# Seventy residues against a phage tail domain: a minibinder, mutant by mutant

The target, the Siphovirus-type tail component C-terminal domain-containing protein of Veillonella seminalis (possibly just one domain of it): MEVTKAPMVVHNLGSVDTPMTFRLIPKKEMPAVTIWHEEMKKHMKLSDALLIAPRMAMVNTKEGTVWRDEANSINTFSGQFLSAVPGKNTFFYTGGAGRIEISFTNRWFL

The starting minibinder: EITLTLTRKELLAFLKRLAEEAKSKGQTMSLRNIFDIGDDGTISPTVIINIDGGNYYEIIVLSDDDDDDN

Predicted complex (target, then binder):
Amino acid sequence: MEVTKAPMVVHNLGSVDTPMTFRLIPKKEMPAVTIWHEEMKKHMKLSDALLIAPRMAMVNTKEGTVWRDEANSINTFSGQFLSAVPGKNTFFYTGGAGRIEISFTNRWFL
Amino acid sequence: EITLTLTRKELLAFLKRLAEEAKSKGQTMSLRNIFDIGDDGTISPTVIINIDGGNYYEIIVLSDDDDDDN
Repeated sequence: MEVTKAPMVVHNLGSVDTPMTFRLIPKKEMPAVTIWHEEMKKHMKLSDALLIAPRMAMVNTKEGTVWRDEANSINTFSGQFLSAVPGKNTFFYTGGAGRIEISFTNRWFL
Repeated sequence: EITLTLTRKELLAFLKRLAEEAKSKGQTMSLRNIFDIGDDGTISPTVIINIDGGNYYEIIVLSDDDDDDN
């Protein structure tokens, strides 16, 4: 059972919705992962018994891809490919201990 | 590389200033938000900011609600 004490908050300083890269890096394992986006009211899930350290998963929401290291693991994915909305983005994580990296580039109209 | 330790309020203000400057200079500003999740479910955030043609920042984010050693 994983219980978060605080949400994962990221700030999109641009003016448009921006695709993101999620890296899921288990300390031991992350066989059942849910990431909920509070502002969009959407989630994504990865169900992957092979996501065991030192392997990592990468979710690229621009391309709609999921890779466990160099293995295509799109079959583990369900839900929606999430974006960073302008302003505050609040993510709630359920899964194993480890590191979650959320990356994106600011985008502006002009 | 520049390393800073900021509260959440200071981080947001800093990010807004950097974003305005990068926008005015036509520079790309990329963010890597790192969340270390412990076995007890605690989350320790770090923010890495990379500005193309400019500086690289690493921000250690403080909890500003608890006085765990001030």

The site centered on the target strand from G98 to T105. The binder's second strand paired with it and the adjoining N106 through backbone hydrogen bonds, while the binder's first helix rested on target H11, L13 and W108. Binder D36 and D39 formed salt bridges with target R99 and K27, respectively.

All structures and outcomes here were computed, not measured. Every substitution was in the binder, and each mutant was built from and compared with the current lead, initially the starting design.

## Mutant 1: K9->R, K23->R, S30->T, F35->R

These substitutions were predicted to improve binding and were carried forward. On the pairing strand, R35 gave up phenylalanine's packing on target V10 and I102 but hydrogen-bonded to the backbone of target V9. Binder R23 still touched target W108, T30 kept the hydrogen bond to target T105, and R9 made no lasting contact. No single change could be credited.

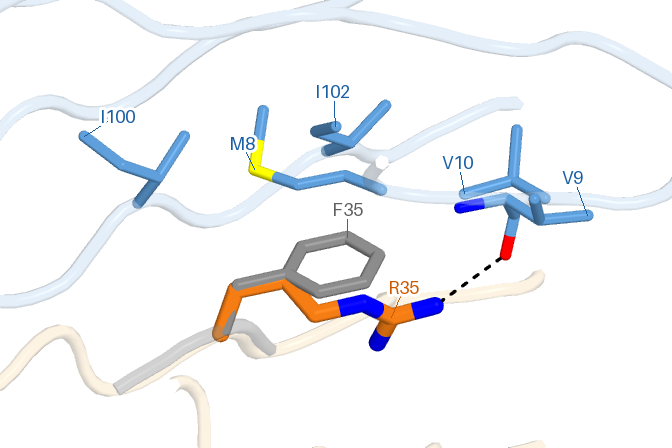
Binder F35->R (old side chain gray, new orange) beside target M8, V9, V10, I100 and I102 (blue). Throughout, dashed lines are the polar contacts of just the one model drawn; a bond that most other predictions lack is treated as absent in the text.

## Mutant 2: A19->R, I34->L

This pair was predicted to bind much worse. In the helix, R19 touched target L13 and W108 as alanine had. On the strand, L34 kept target E101 but lost target R99. Leucine lacks isoleucine's strand-favoring beta branch, which may have added to the cost.

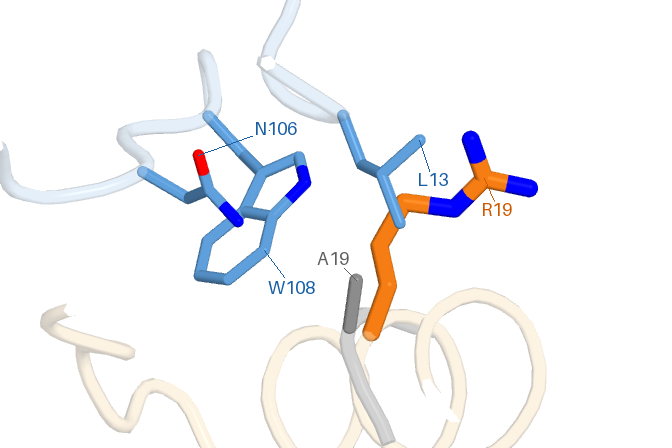
A19->R near target L13, N106 and W108.

## Mutant 3: L31->I, I43->M

The result was inferior by the score. I31 preserved the contacts with target F104, but M43, in the third strand, lost isoleucine's packing on target A6. Binder R32 also lost its salt bridge to target E101, suggesting a disturbed strand pairing.

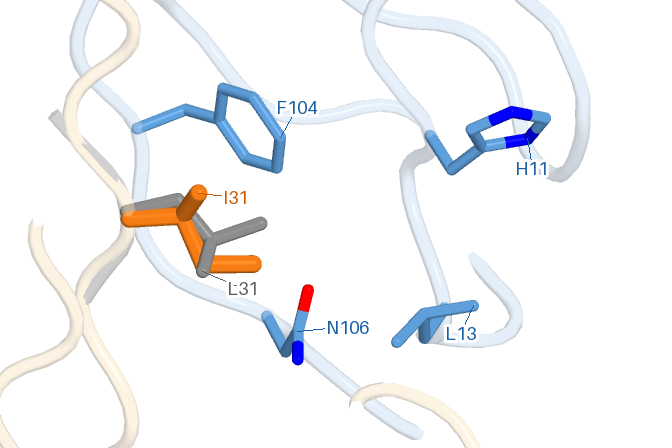
L31->I among target H11, L13, F104 and N106.

## Mutant 4: L12->V, M29->K, I34->V, R35->Q

Together these were predicted to destabilize the complex severely. All four positions had touched the target, from the helix or the pairing strand. The mutant could not be placed reliably, so there were no new contacts to interpret.

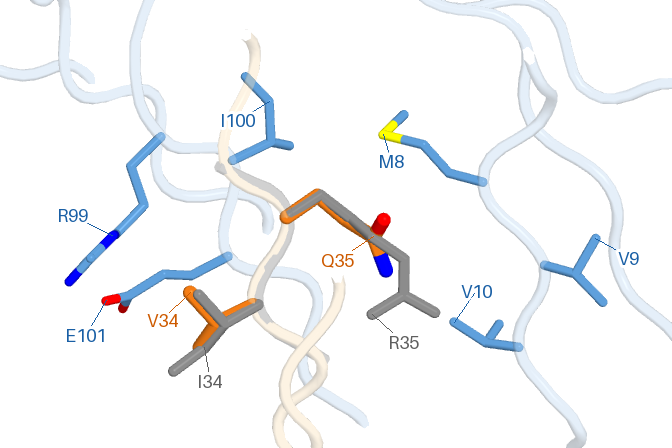
R35->Q and I34->V with target M8, V9, V10, R99, I100 and E101.

## Mutant 5: L31->F, N33->D

Predicted binding was badly impaired. F31 added packing on target N106, but D33 lost asparagine's packing on target I102 and its side-chain hydrogen bond to that residue's backbone. Aspartate lacks the amide donor and brings charge to a hydrophobic patch, a plausible cause.

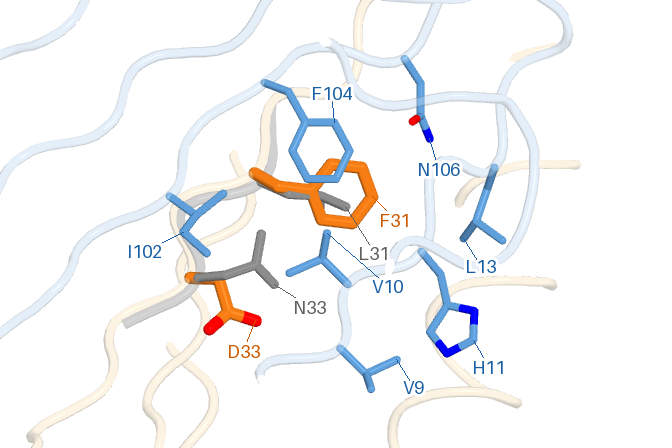
L31->F and N33->D near target V10, L13, I102, F104 and N106.

## Mutant 6: I34->L, D36->N

These strand substitutions were expected to hurt. L34 again lost target R99, and neutral N36 only rested against that arginine where aspartate had formed a salt bridge. Binder N33's side chain also let go of target I102. A looser hold on target R99 probably contributed.

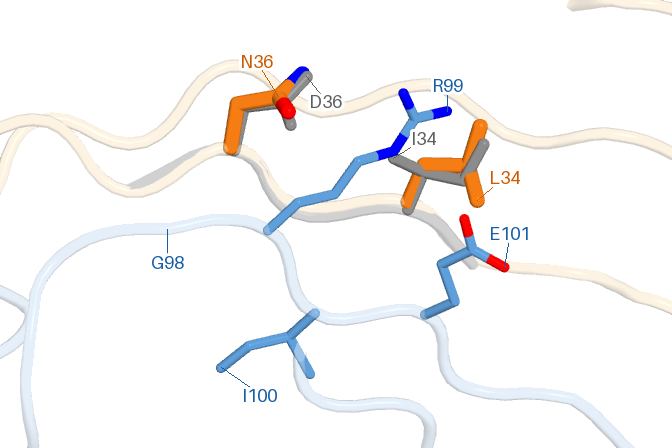
I34->L and D36->N along target G98, R99, I100 and E101.

## Mutant 7: A19->S, I43->K

The mutant was predicted to bind worse. S19 traded packing on target W108 for a hydrogen bond to target N106, and K43 lost target A6. As in mutant 3, the salt bridge from binder R32 to target E101 disappeared. The new polar contact apparently did not repay the losses.

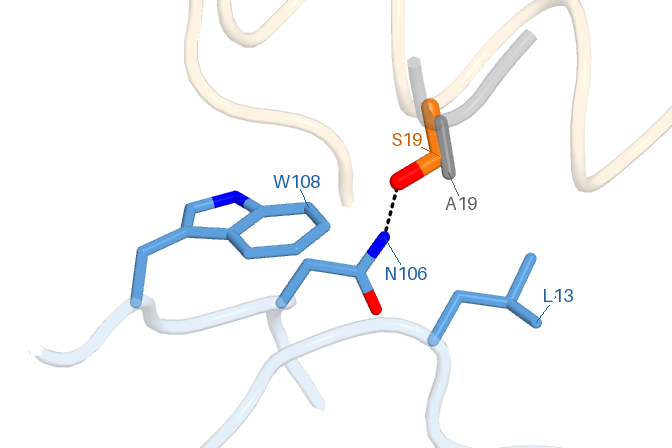
A19->S beside target L13, N106 and W108.

## Mutant 8: A19->I, R23->A

This helix pair proved far inferior by the score. Both positions still touched target W108, and I19 kept target L13, so the contacts did not explain the drop. Alanine may simply have covered less of the tryptophan than arginine did.

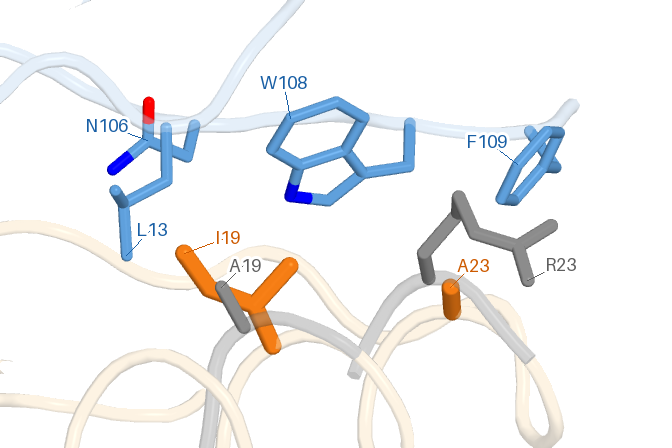
A19->I and R23->A facing target L13, N106, W108 and F109.

## Mutant 9: I49->V, Y56->K

The two were predicted to stabilize the complex, and this mutant became the current lead. Neither position, in the third and fourth strands, contacted the target steadily before or after. Any benefit was presumably indirect, perhaps through the binder's own fold.

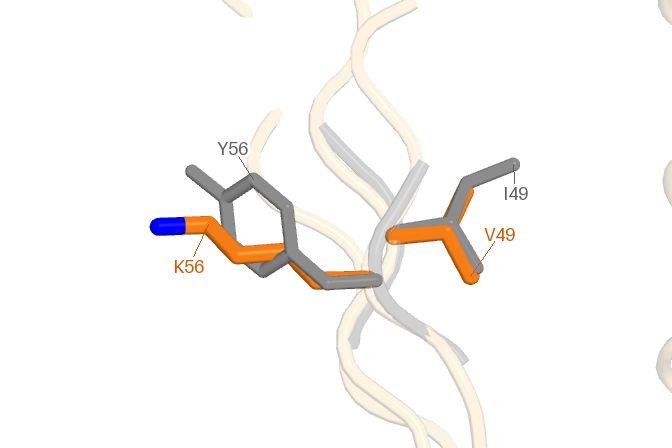
I49->V and Y56->K, with no target residue near enough to draw.

## Mutant 10: R8->K, R23->K, T30->D, R35->F

This combination was predicted to impair binding. F35 regained target V10 and I102 and lost the bond to target V9. K23 still touched target W108, D30 still bonded to target T105, and K8 had no regular target partner. The contacts pointed to no clear culprit.

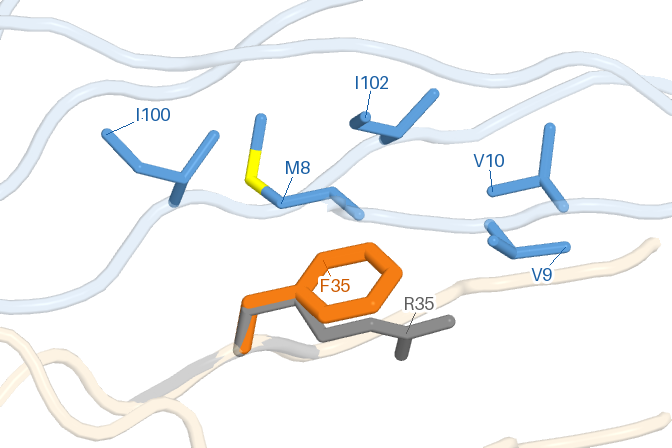
R35->F among target M8, V9, V10, I100 and I102.

## Mutant 11: L15->F, R32->K

These were expected to hurt a great deal. F15 stayed on target L13 and K32 kept the salt bridge to target E101, although binder I34 lost its packing on that glutamate. Such small contact changes left the size of the drop unexplained.

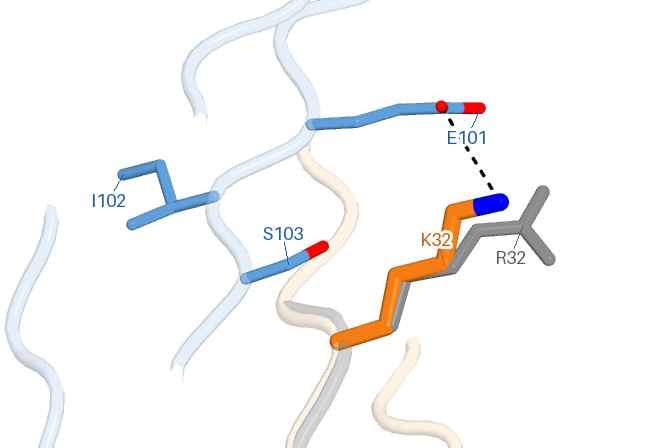
R32->K beside target E101, I102 and S103.

## Mutant 12: M29->L, R35->E

Much worse binding was predicted. L29 stayed paired with target N106, but E35 lost the bond to target V9's backbone, and binder N33's side chain lost target I102. Glutamate offers neither arginine's donors nor phenylalanine's hydrophobic surface, so it may have suited this patch poorly.

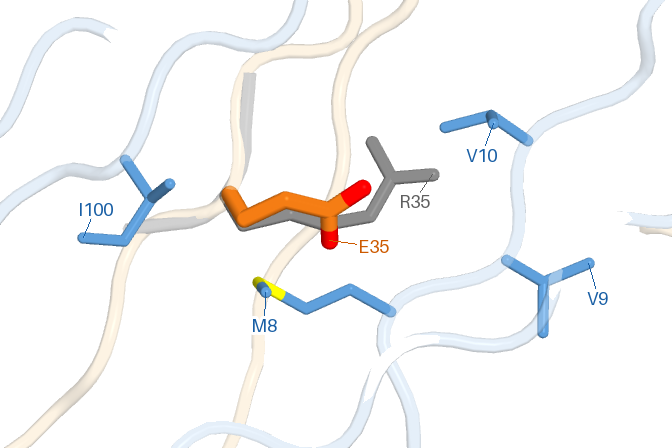
R35->E near target M8, V9, V10 and I100.

## Mutant 13: R23->S, R35->K, I37->F, D39->L

The set was predicted to destabilize the complex greatly. F37 added packing on target A6, M8 and I100, and S23 still touched target W108. However, loop residue L39 forfeited the salt bridge to target K27, K35 bonded to the backbone of target P7 instead of V9, and binder N33's side chain lost target I102. The extra packing seemingly could not compensate.

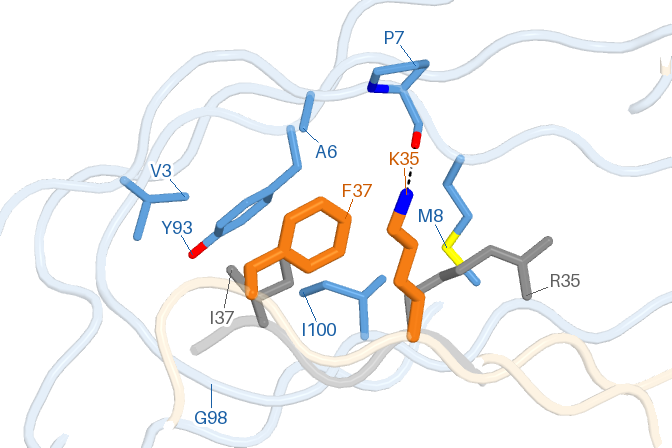
I37->F and R35->K near target A6, P7, M8, Y93 and I100.

## Mutant 14: E1->P, R35->F

This pair was superior by the score and became the current lead. F35 exchanged the bond to target V9 for packing on target V10 and I102, a natural role for an aromatic ring. The N-terminal P1 had no stable target contact. The same R35->F appeared in mutant 10, so that mutant's other substitutions may have caused its loss, or proline may have helped here.

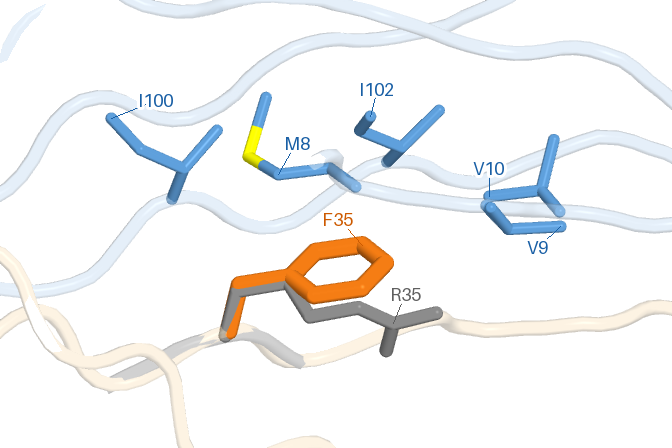
R35->F among target M8, V9, V10, I100 and I102.

## Mutant 15: N33->R, F35->L

These were predicted to impair binding sharply. R33 bonded to target V9's backbone but gave up asparagine's side-chain contacts with target I102, while L35 exchanged target V10 for I100. Binder L15 and L31 both lost target L13, suggesting that the disturbance spread.

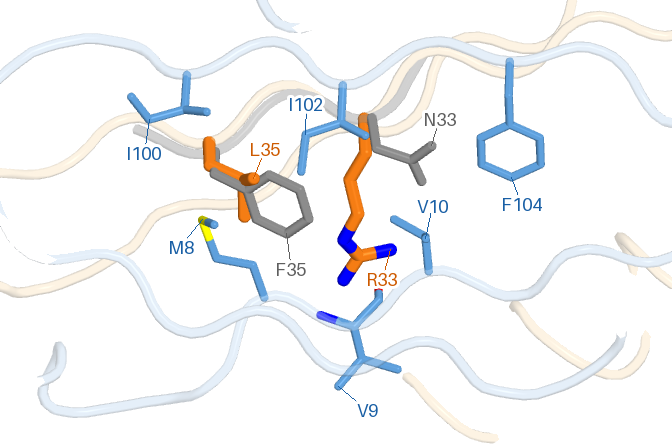
F35->L and N33->R near target M8, V9, V10, I100, I102 and F104.

## Mutant 16: L15->V, N33->D

The mutant was predicted to bind far worse. Neither new residue held onto the target: V15 lost target L13, and D33 lost even its backbone pairing with target I102. Alongside mutants 5 and 15, this suggested that asparagine mattered at 33, although it was never changed alone.

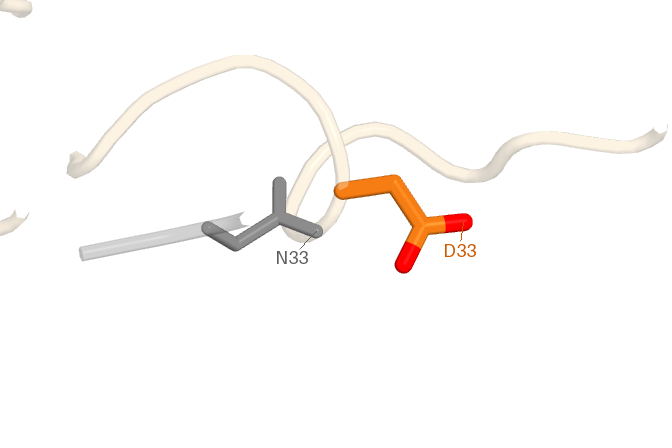
N33->D, with the old binder overlaid on the new pose and no target residue near enough to draw.

## Mutant 17: A19->E, F35->M, G38->S, I43->V

Predicted binding was essentially unchanged, and the current lead stayed. E19 kept its packing and added a hydrogen bond to target W108, while M35 traded target V10 and I102 for I100. V43 moved from target T4 to A6 and P7, and S38 only grazed the target. Gains and losses may have canceled.

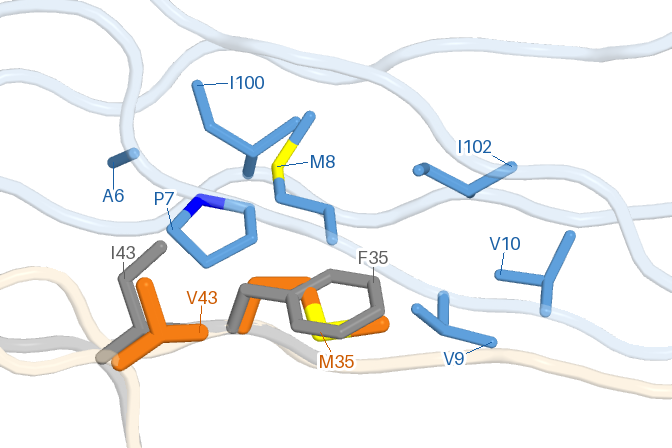
F35->M and I43->V near target A6, P7, M8, V10, I100 and I102.

## What this target wants from a binder

Mutant 14 was the best overall, with a confidently modelled interface and far better predicted binding than the start. It carried E1->P, K9->R, K23->R, S30->T, I49->V and Y56->K, with phenylalanine back at 35.

Its sequence: PITLTLTRRELLAFLKRLAEEARSKGQTMTLRNIFDIGDDGTISPTVIVNIDGGNKYEIIVLSDDDDDDN

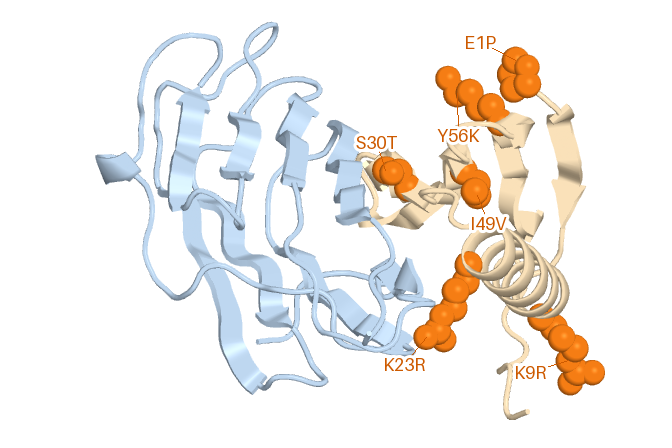
The final complex, target pale blue and binder pale orange, with side chains that differ from the start as orange spheres.

Substitutions always came in groups, so these preferences are inferences. The predictions favor a binder strand from 29 to 37 paired with the target's. On it, they favor hydrophobic L31 on target F104, the amide of N33 at target I102, and F35 over target M8, V10 and I102, where arginine or methionine also served in some combinations. Nearby they favor T30 bonded to target T105, R32 opposite target E101, beta-branched I34 on target R99, I37 on target Y93, and acidic D36 and D39 facing target R99 and K27.

In the helix, the predictions favor leucines at 12 and 15 on target H11 and L13, alanine at 19 (glutamate was tolerated in one combination), and a long arginine at 23 on target W108. They argue against a charge at 33, glutamate at 35, leucine at 34, a short side chain at 23, methionine or lysine at 43, and giving up salt bridges for extra packing.